The target was an Immunity protein 35 domain-containing protein from Alteromonadales.

Target sequence: MKINAERAFKILGDELDKLSKESGCELGVIYEDTIQTKDGWIFFYNSSEFLITGDPMDSLAGNGPVFISREGDVKVLDSGRDWEEQL

Starting nanobody, numbered sequentially along the chain: QVQLVESGGGLVQPGGSLRLSCVASGFSDDPYLMNWFRQAPGKEREFVAGVDTEDGSAYYADSVKGRFTVSRDDAKNTVYLQMNSLKPEDTGVYYCKRPGNTPSDGLWGQGTQVTVSS

Predicted complex (target, then binder):
Amino acid sequence: MKINAERAFKILGDELDKLSKESGCELGVIYEDTIQTKDGWIFFYNSSEFLITGDPMDSLAGNGPVFISREGDVKVLDSGRDWEEQL
Amino acid sequence: QVQLVESGGGLVQPGGSLRLSCVASGFSDDPYLMNWFRQAPGKEREFVAGVDTEDGSAYYADSVKGRFTVSRDDAKNTVYLQMNSLKPEDTGVYYCKRPGNTPSDGLWGQGTQVTVSS
């Protein structure tokens, strides 16, 4: 069954909470960079501090984007490869 | 050609309301997300709210939850942002954006000015 965007954003929030605990910092979505595909959505994120300051020293490494399928499946993508290759 | 045109901005006192429109032309029939952003002078553009045109489901930034509502009219290819209980910090240029297949493929409107001032 397909999920809607509201459900996808709730799933995204849960995933970002998990990633925040692993990284030890607050995370924010870069909504300007969201990619919409026929199979789902790709959300980019970084530390909330970087999103406020723009300072490269605040930017995370290894923060690959989050893919959420229209079926509600979650896959955290590798930042070192093109997202098209991982889907 | 594909275009997004925002309208409905203006000057309003704190506590007032405005309704913004984002009219889309040249789109295919496929469902899409439509996101609203705003940019205050001297600040980075920030996410406000969005809607999925497939079913009208909406999502909101915490700063506007309970005050703003996004809706759609598919017959007019229009997405609306109803803004209630407006505050001076809501002042800015409001843009709609349709995400694309890459960040650079997204489509932005030209923006509409909202000013909340006593």

All structures and outcomes here were computed rather than measured, and real binding may differ.

Following G to T at position 100, in CDR3, the predicted complex was about as stable as the reference (the best design so far, here the starting nanobody). G100 had made a backbone hydrogen bond with target Q36, which threonine only brushed. New packing of binder P99 against target T34 may have offset this and neighbouring losses. The mutation was not kept.

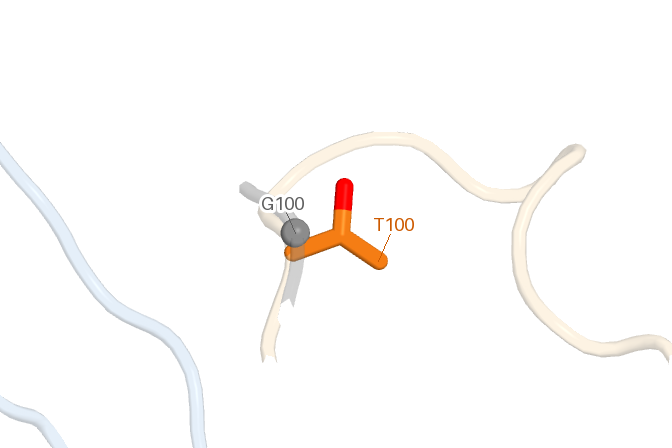
G to T at position 100, with the old side chain gray, the new one orange, and no target residue (otherwise blue) near enough to draw. Here and below, any dashes link polar atoms that lie close in one sampled model; a bond that most other predictions lack is treated as absent in the text.

With N to R at position 101 and S to G at position 104, predicted binding improved. N101 had only grazed the target, whereas arginine formed a salt bridge with target E84 and a backbone hydrogen bond to W83. Position 104, previously unengaged, gained a backbone hydrogen bond to target D33, although binder G100 lost its bond with Q36. Either mutation could have been responsible, and both entered the reference.

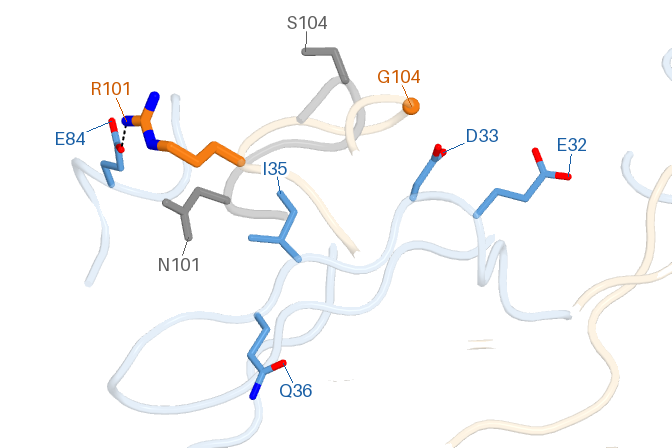
Mutations at positions 101 and 104, with target D33, Q36 and E84.

For the variant with D to Y at position 52, in CDR2, the expected binding strength held steady. Tyrosine kept aspartate's packing against target A5, reached W41 and hydrogen-bonded to R70. Binder L33 and S57 lost contacts, perhaps cancelling the gains, and the reference stood.

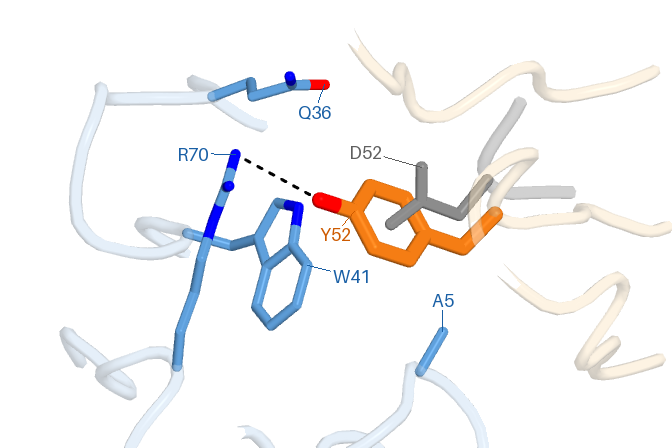
D to Y at position 52, with target A5, W41 and R70.

Mutating Y to H at position 59 brought a predicted loss of affinity. Tyrosine had rested against target A5 and F9, and with histidine the nanobody could not be placed reliably. A smaller, more polar ring probably suited this hydrophobic patch less well, so Y59 stayed.

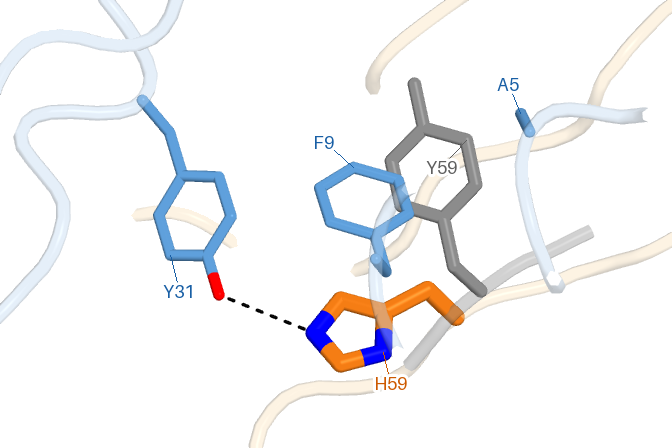
Y to H at position 59, with target A5, F9 and Y31.

Following N to F at position 35, S to Y at position 57 and G to Y at position 104, the modelled complex was far less stable, with no dependable binding arrangement. Binder N35 had grazed target Y31, S57 had hydrogen-bonded to the backbone of A5 and E6, and G104 had bonded to D33. Aromatic rings may have crowded these close approaches, but no single mutation could be blamed. All were discarded.

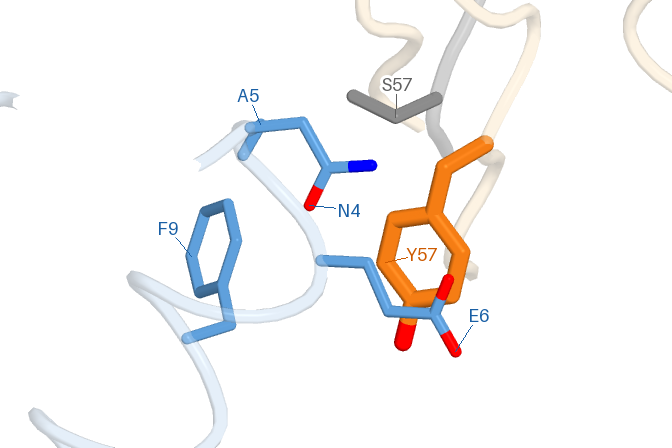
S to Y at position 57, with target N4, A5, E6 and F9.

With M to I at position 34, in CDR1, predicted binding strengthened, and the variant became the reference. Neither side chain engaged the target consistently, and binder D52 and S57 actually lost contacts. The interface did not explain the gain, though this position usually points into a nanobody's core and might have influenced the loop's shape.

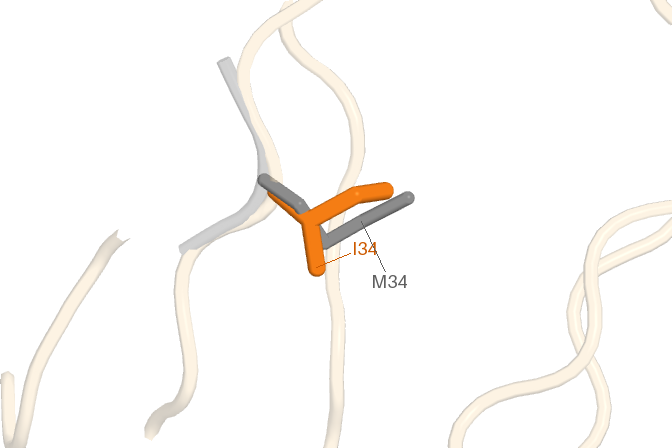
M to I at position 34, with no target residue near enough to draw.

For the variant combining D to M at position 55, G to N at position 100 and R to A at position 101, expected binding strength fell sharply. No reliable arrangement emerged. Binder D55 and G100 had touched the target only lightly, while R101 had paired with target E84, which alanine could not do. The cause was not isolated, and the reference was unchanged.

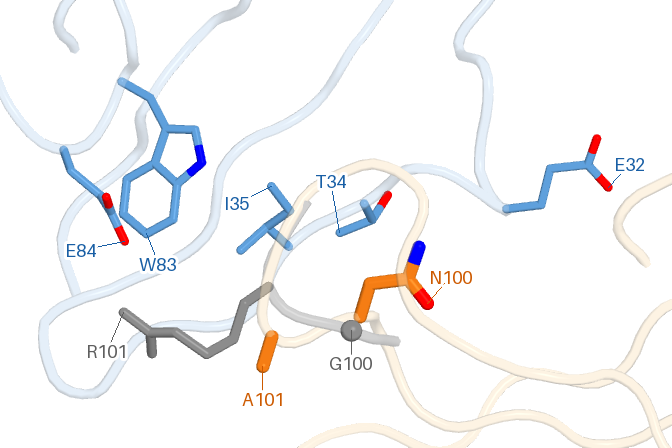
Mutations at positions 100 and 101, with target T34, I35, W83 and E84.

Pairing D to F at position 52 with A to S at position 58 lowered predicted affinity, and neither was kept. Phenylalanine settled against target F9, Q36 and W41, where aspartate had made only glancing contact. However, position 58 lost its light touch on target E6, and binder L33 lost its backbone hydrogen bond to Q36. Extra aromatic packing did not guarantee a better design.

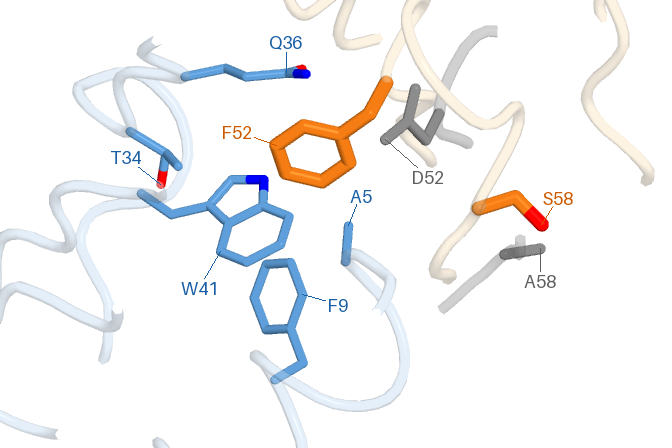
Mutations at positions 52 and 58, with target F9, Q36 and W41.

Following D to S at position 55, the computed complex was much less stable, so aspartate stayed. Both residues merely skimmed target N4. Binder S57 lost its hydrogen bond to the backbone of target A5, while binder E54 gained a salt bridge with K2. These modest shifts hardly explained so large a drop.

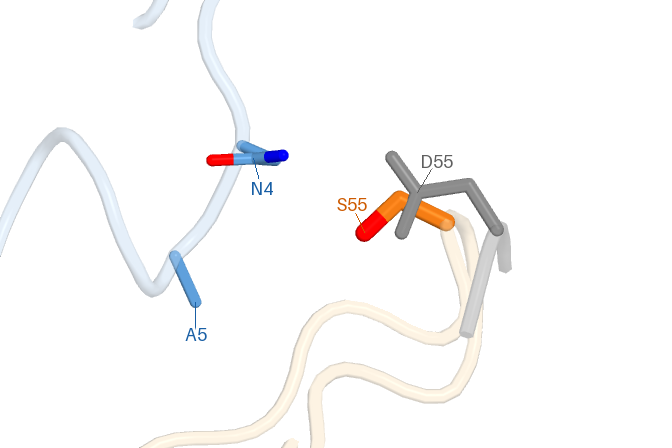
D to S at position 55, with target N4 and A5.

With D to A at position 52, predicted binding improved, giving a new reference. Alanine, like aspartate, made little contact itself. Binder L33 lost its bond to target Q36 but leaned on T34, while binder N35 and S57 hydrogen-bonded to the backbone of target Y31 and E6, respectively. Shedding the charge without adding bulk may have let these neighbours settle closer.

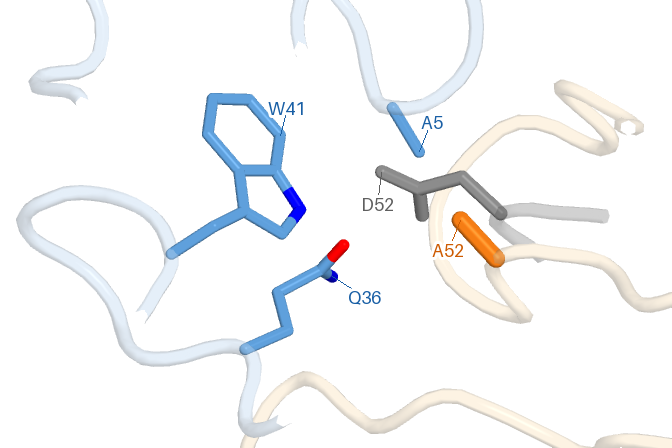
D to A at position 52, with target A5, Q36 and W41.

For the variant with S to T at position 28, in CDR1, the expected binding strength was essentially unchanged. Neither residue held a contact with the target, so the extra methyl group presumably had nothing to meet. Serine was retained.

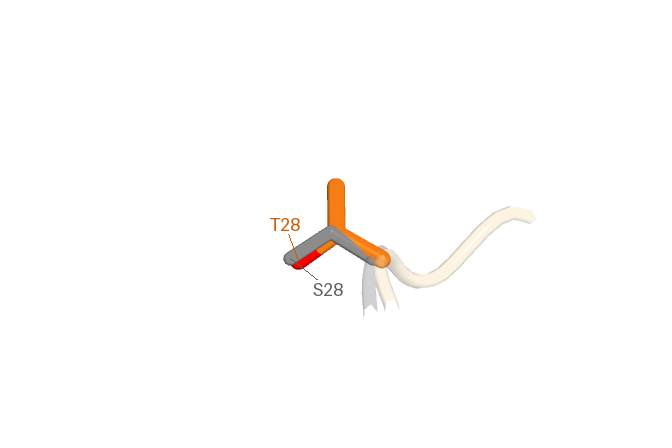
S to T at position 28, with no target residue near enough to draw.

Combining G to D at position 56, R to E at position 98 and P to G at position 99 gave a predicted gain of affinity, and all were carried forward. Positions 56 and 98 stayed clear of the target, and position 99 loosened its contact with target T34. Binder G100 formed backbone hydrogen bonds with target T34 and Q36, and D55 bonded to N4, although binder N35 and K97 lost their bonds. A more flexible CDR3 may have aligned better with the target's backbone, but the mutations were never separated.

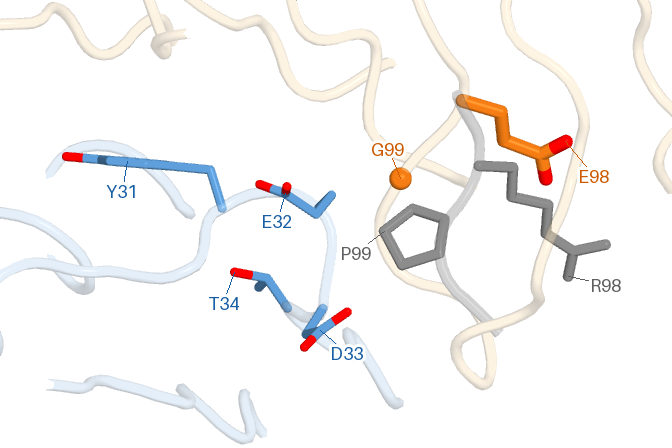
Mutations at positions 98 and 99, with target E32, D33 and T34.

Following G to Y at position 100 and P to K at position 103, the modelled complex was far less stable, and both were rejected. Tyrosine lay against target I35 but gave up glycine's backbone pairing with T34 and Q36. Lysine lost proline's packing against target D33 and I35, and binder D55 and S57 also lost hydrogen bonds. Either mutation might have unseated the loop.

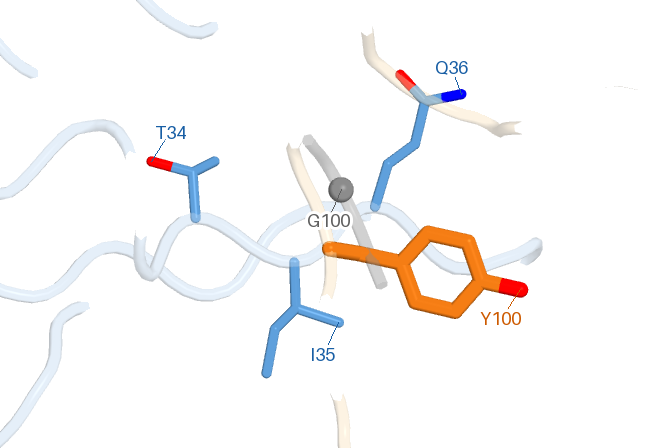
G to Y at position 100, with target T34, I35 and Q36.

With D to G at position 55, predicted binding weakened greatly, and the reference stood. Lacking a side chain, glycine lost the hydrogen bond to target N4, and CDR3 lost contacts with target I35 and Q36. A new salt bridge between binder D30 and target K38 apparently could not compensate.

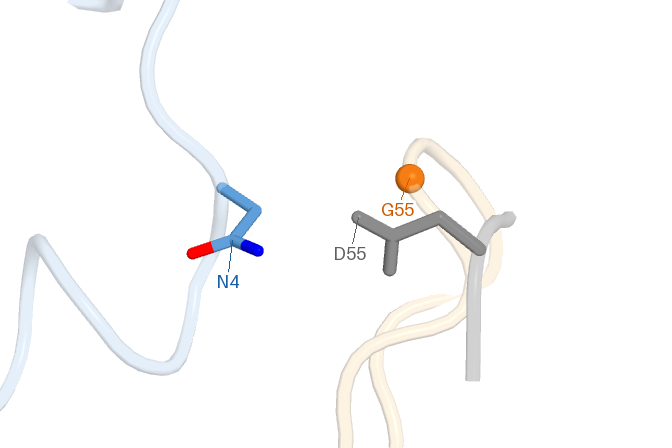
D to G at position 55, with target N4.

For the variant with D to N at position 55, expected binding strength dropped steeply. Aspartate had hydrogen-bonded to target N4, whereas asparagine left the nanobody's placement uncertain and was not kept. The two are nearly identical in shape, so this result, alongside serine and glycine, suggested that the negative charge mattered.

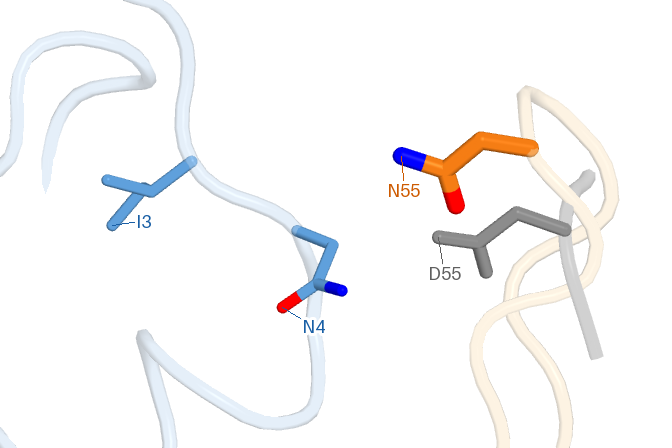
D to N at position 55, with target I3 and N4.

Introducing G to N at position 99, T to G at position 102 and G to R at position 106 reduced predicted affinity. Where glycine had grazed target T34, asparagine hydrogen-bonded to the backbone of Y31 and E32, while positions 102 and 106 remained unengaged. Binder D55, S57 and G100 lost bonds to target N4, E6 and Q36, respectively, possibly outweighing the gain. None of the mutations was adopted.

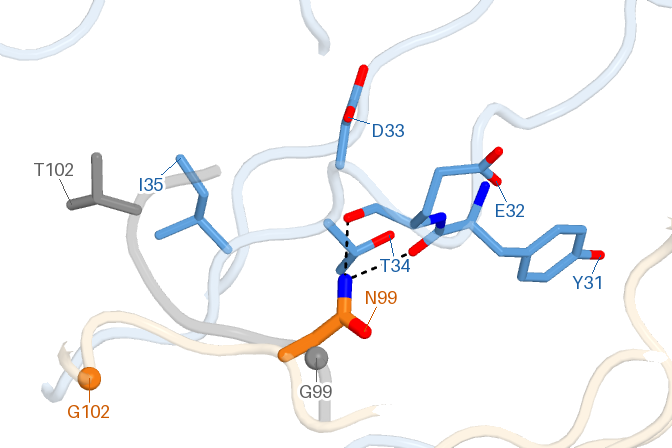
Mutations at positions 99 and 102, with target Y31, E32 and T34.

The best design, predicted to bind far better than the start, carried I34, A52, D56, E98, G99, R101 and G104.

Its sequence: QVQLVESGGGLVQPGGSLRLSCVASGFSDDPYLINWFRQAPGKEREFVAGVATEDDSAYYADSVKGRFTVSRDDAKNTVYLQMNSLKPEDTGVYYCKEGGRTPGDGLWGQGTQVTVSS

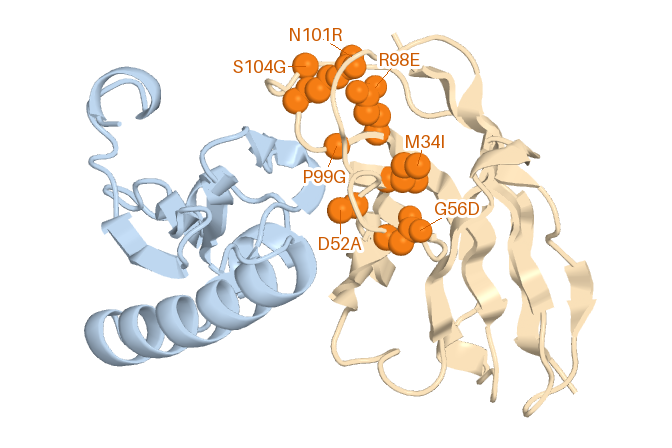
The final complex, with the target pale blue, the binder pale orange and the mutated side chains as orange spheres.

Against this target, the predictions favored a CDR2 with aspartate at 55 facing target N4, serine at 57 bonding to the backbone of E6, and tyrosine at 59 covering F9. At 52, small, neutral alanine fared best. In CDR3, the favored design paired G100 with the backbone of target T34 and Q36, although threonine was tolerated early on, and rested P103 against D33 and I35. Binder R101 and G104 helped as a pair, but their contacts did not persist in the final model.

Several unmutated binder residues completed the interface: aromatic F37 and F47 against target Y31, L33 against Q36, and acidic E54 opposite R70. The predictions argued most strongly against replacing D55, and also against histidine at 59 and combinations that put bulky residues at 57, 100, 103 or 104.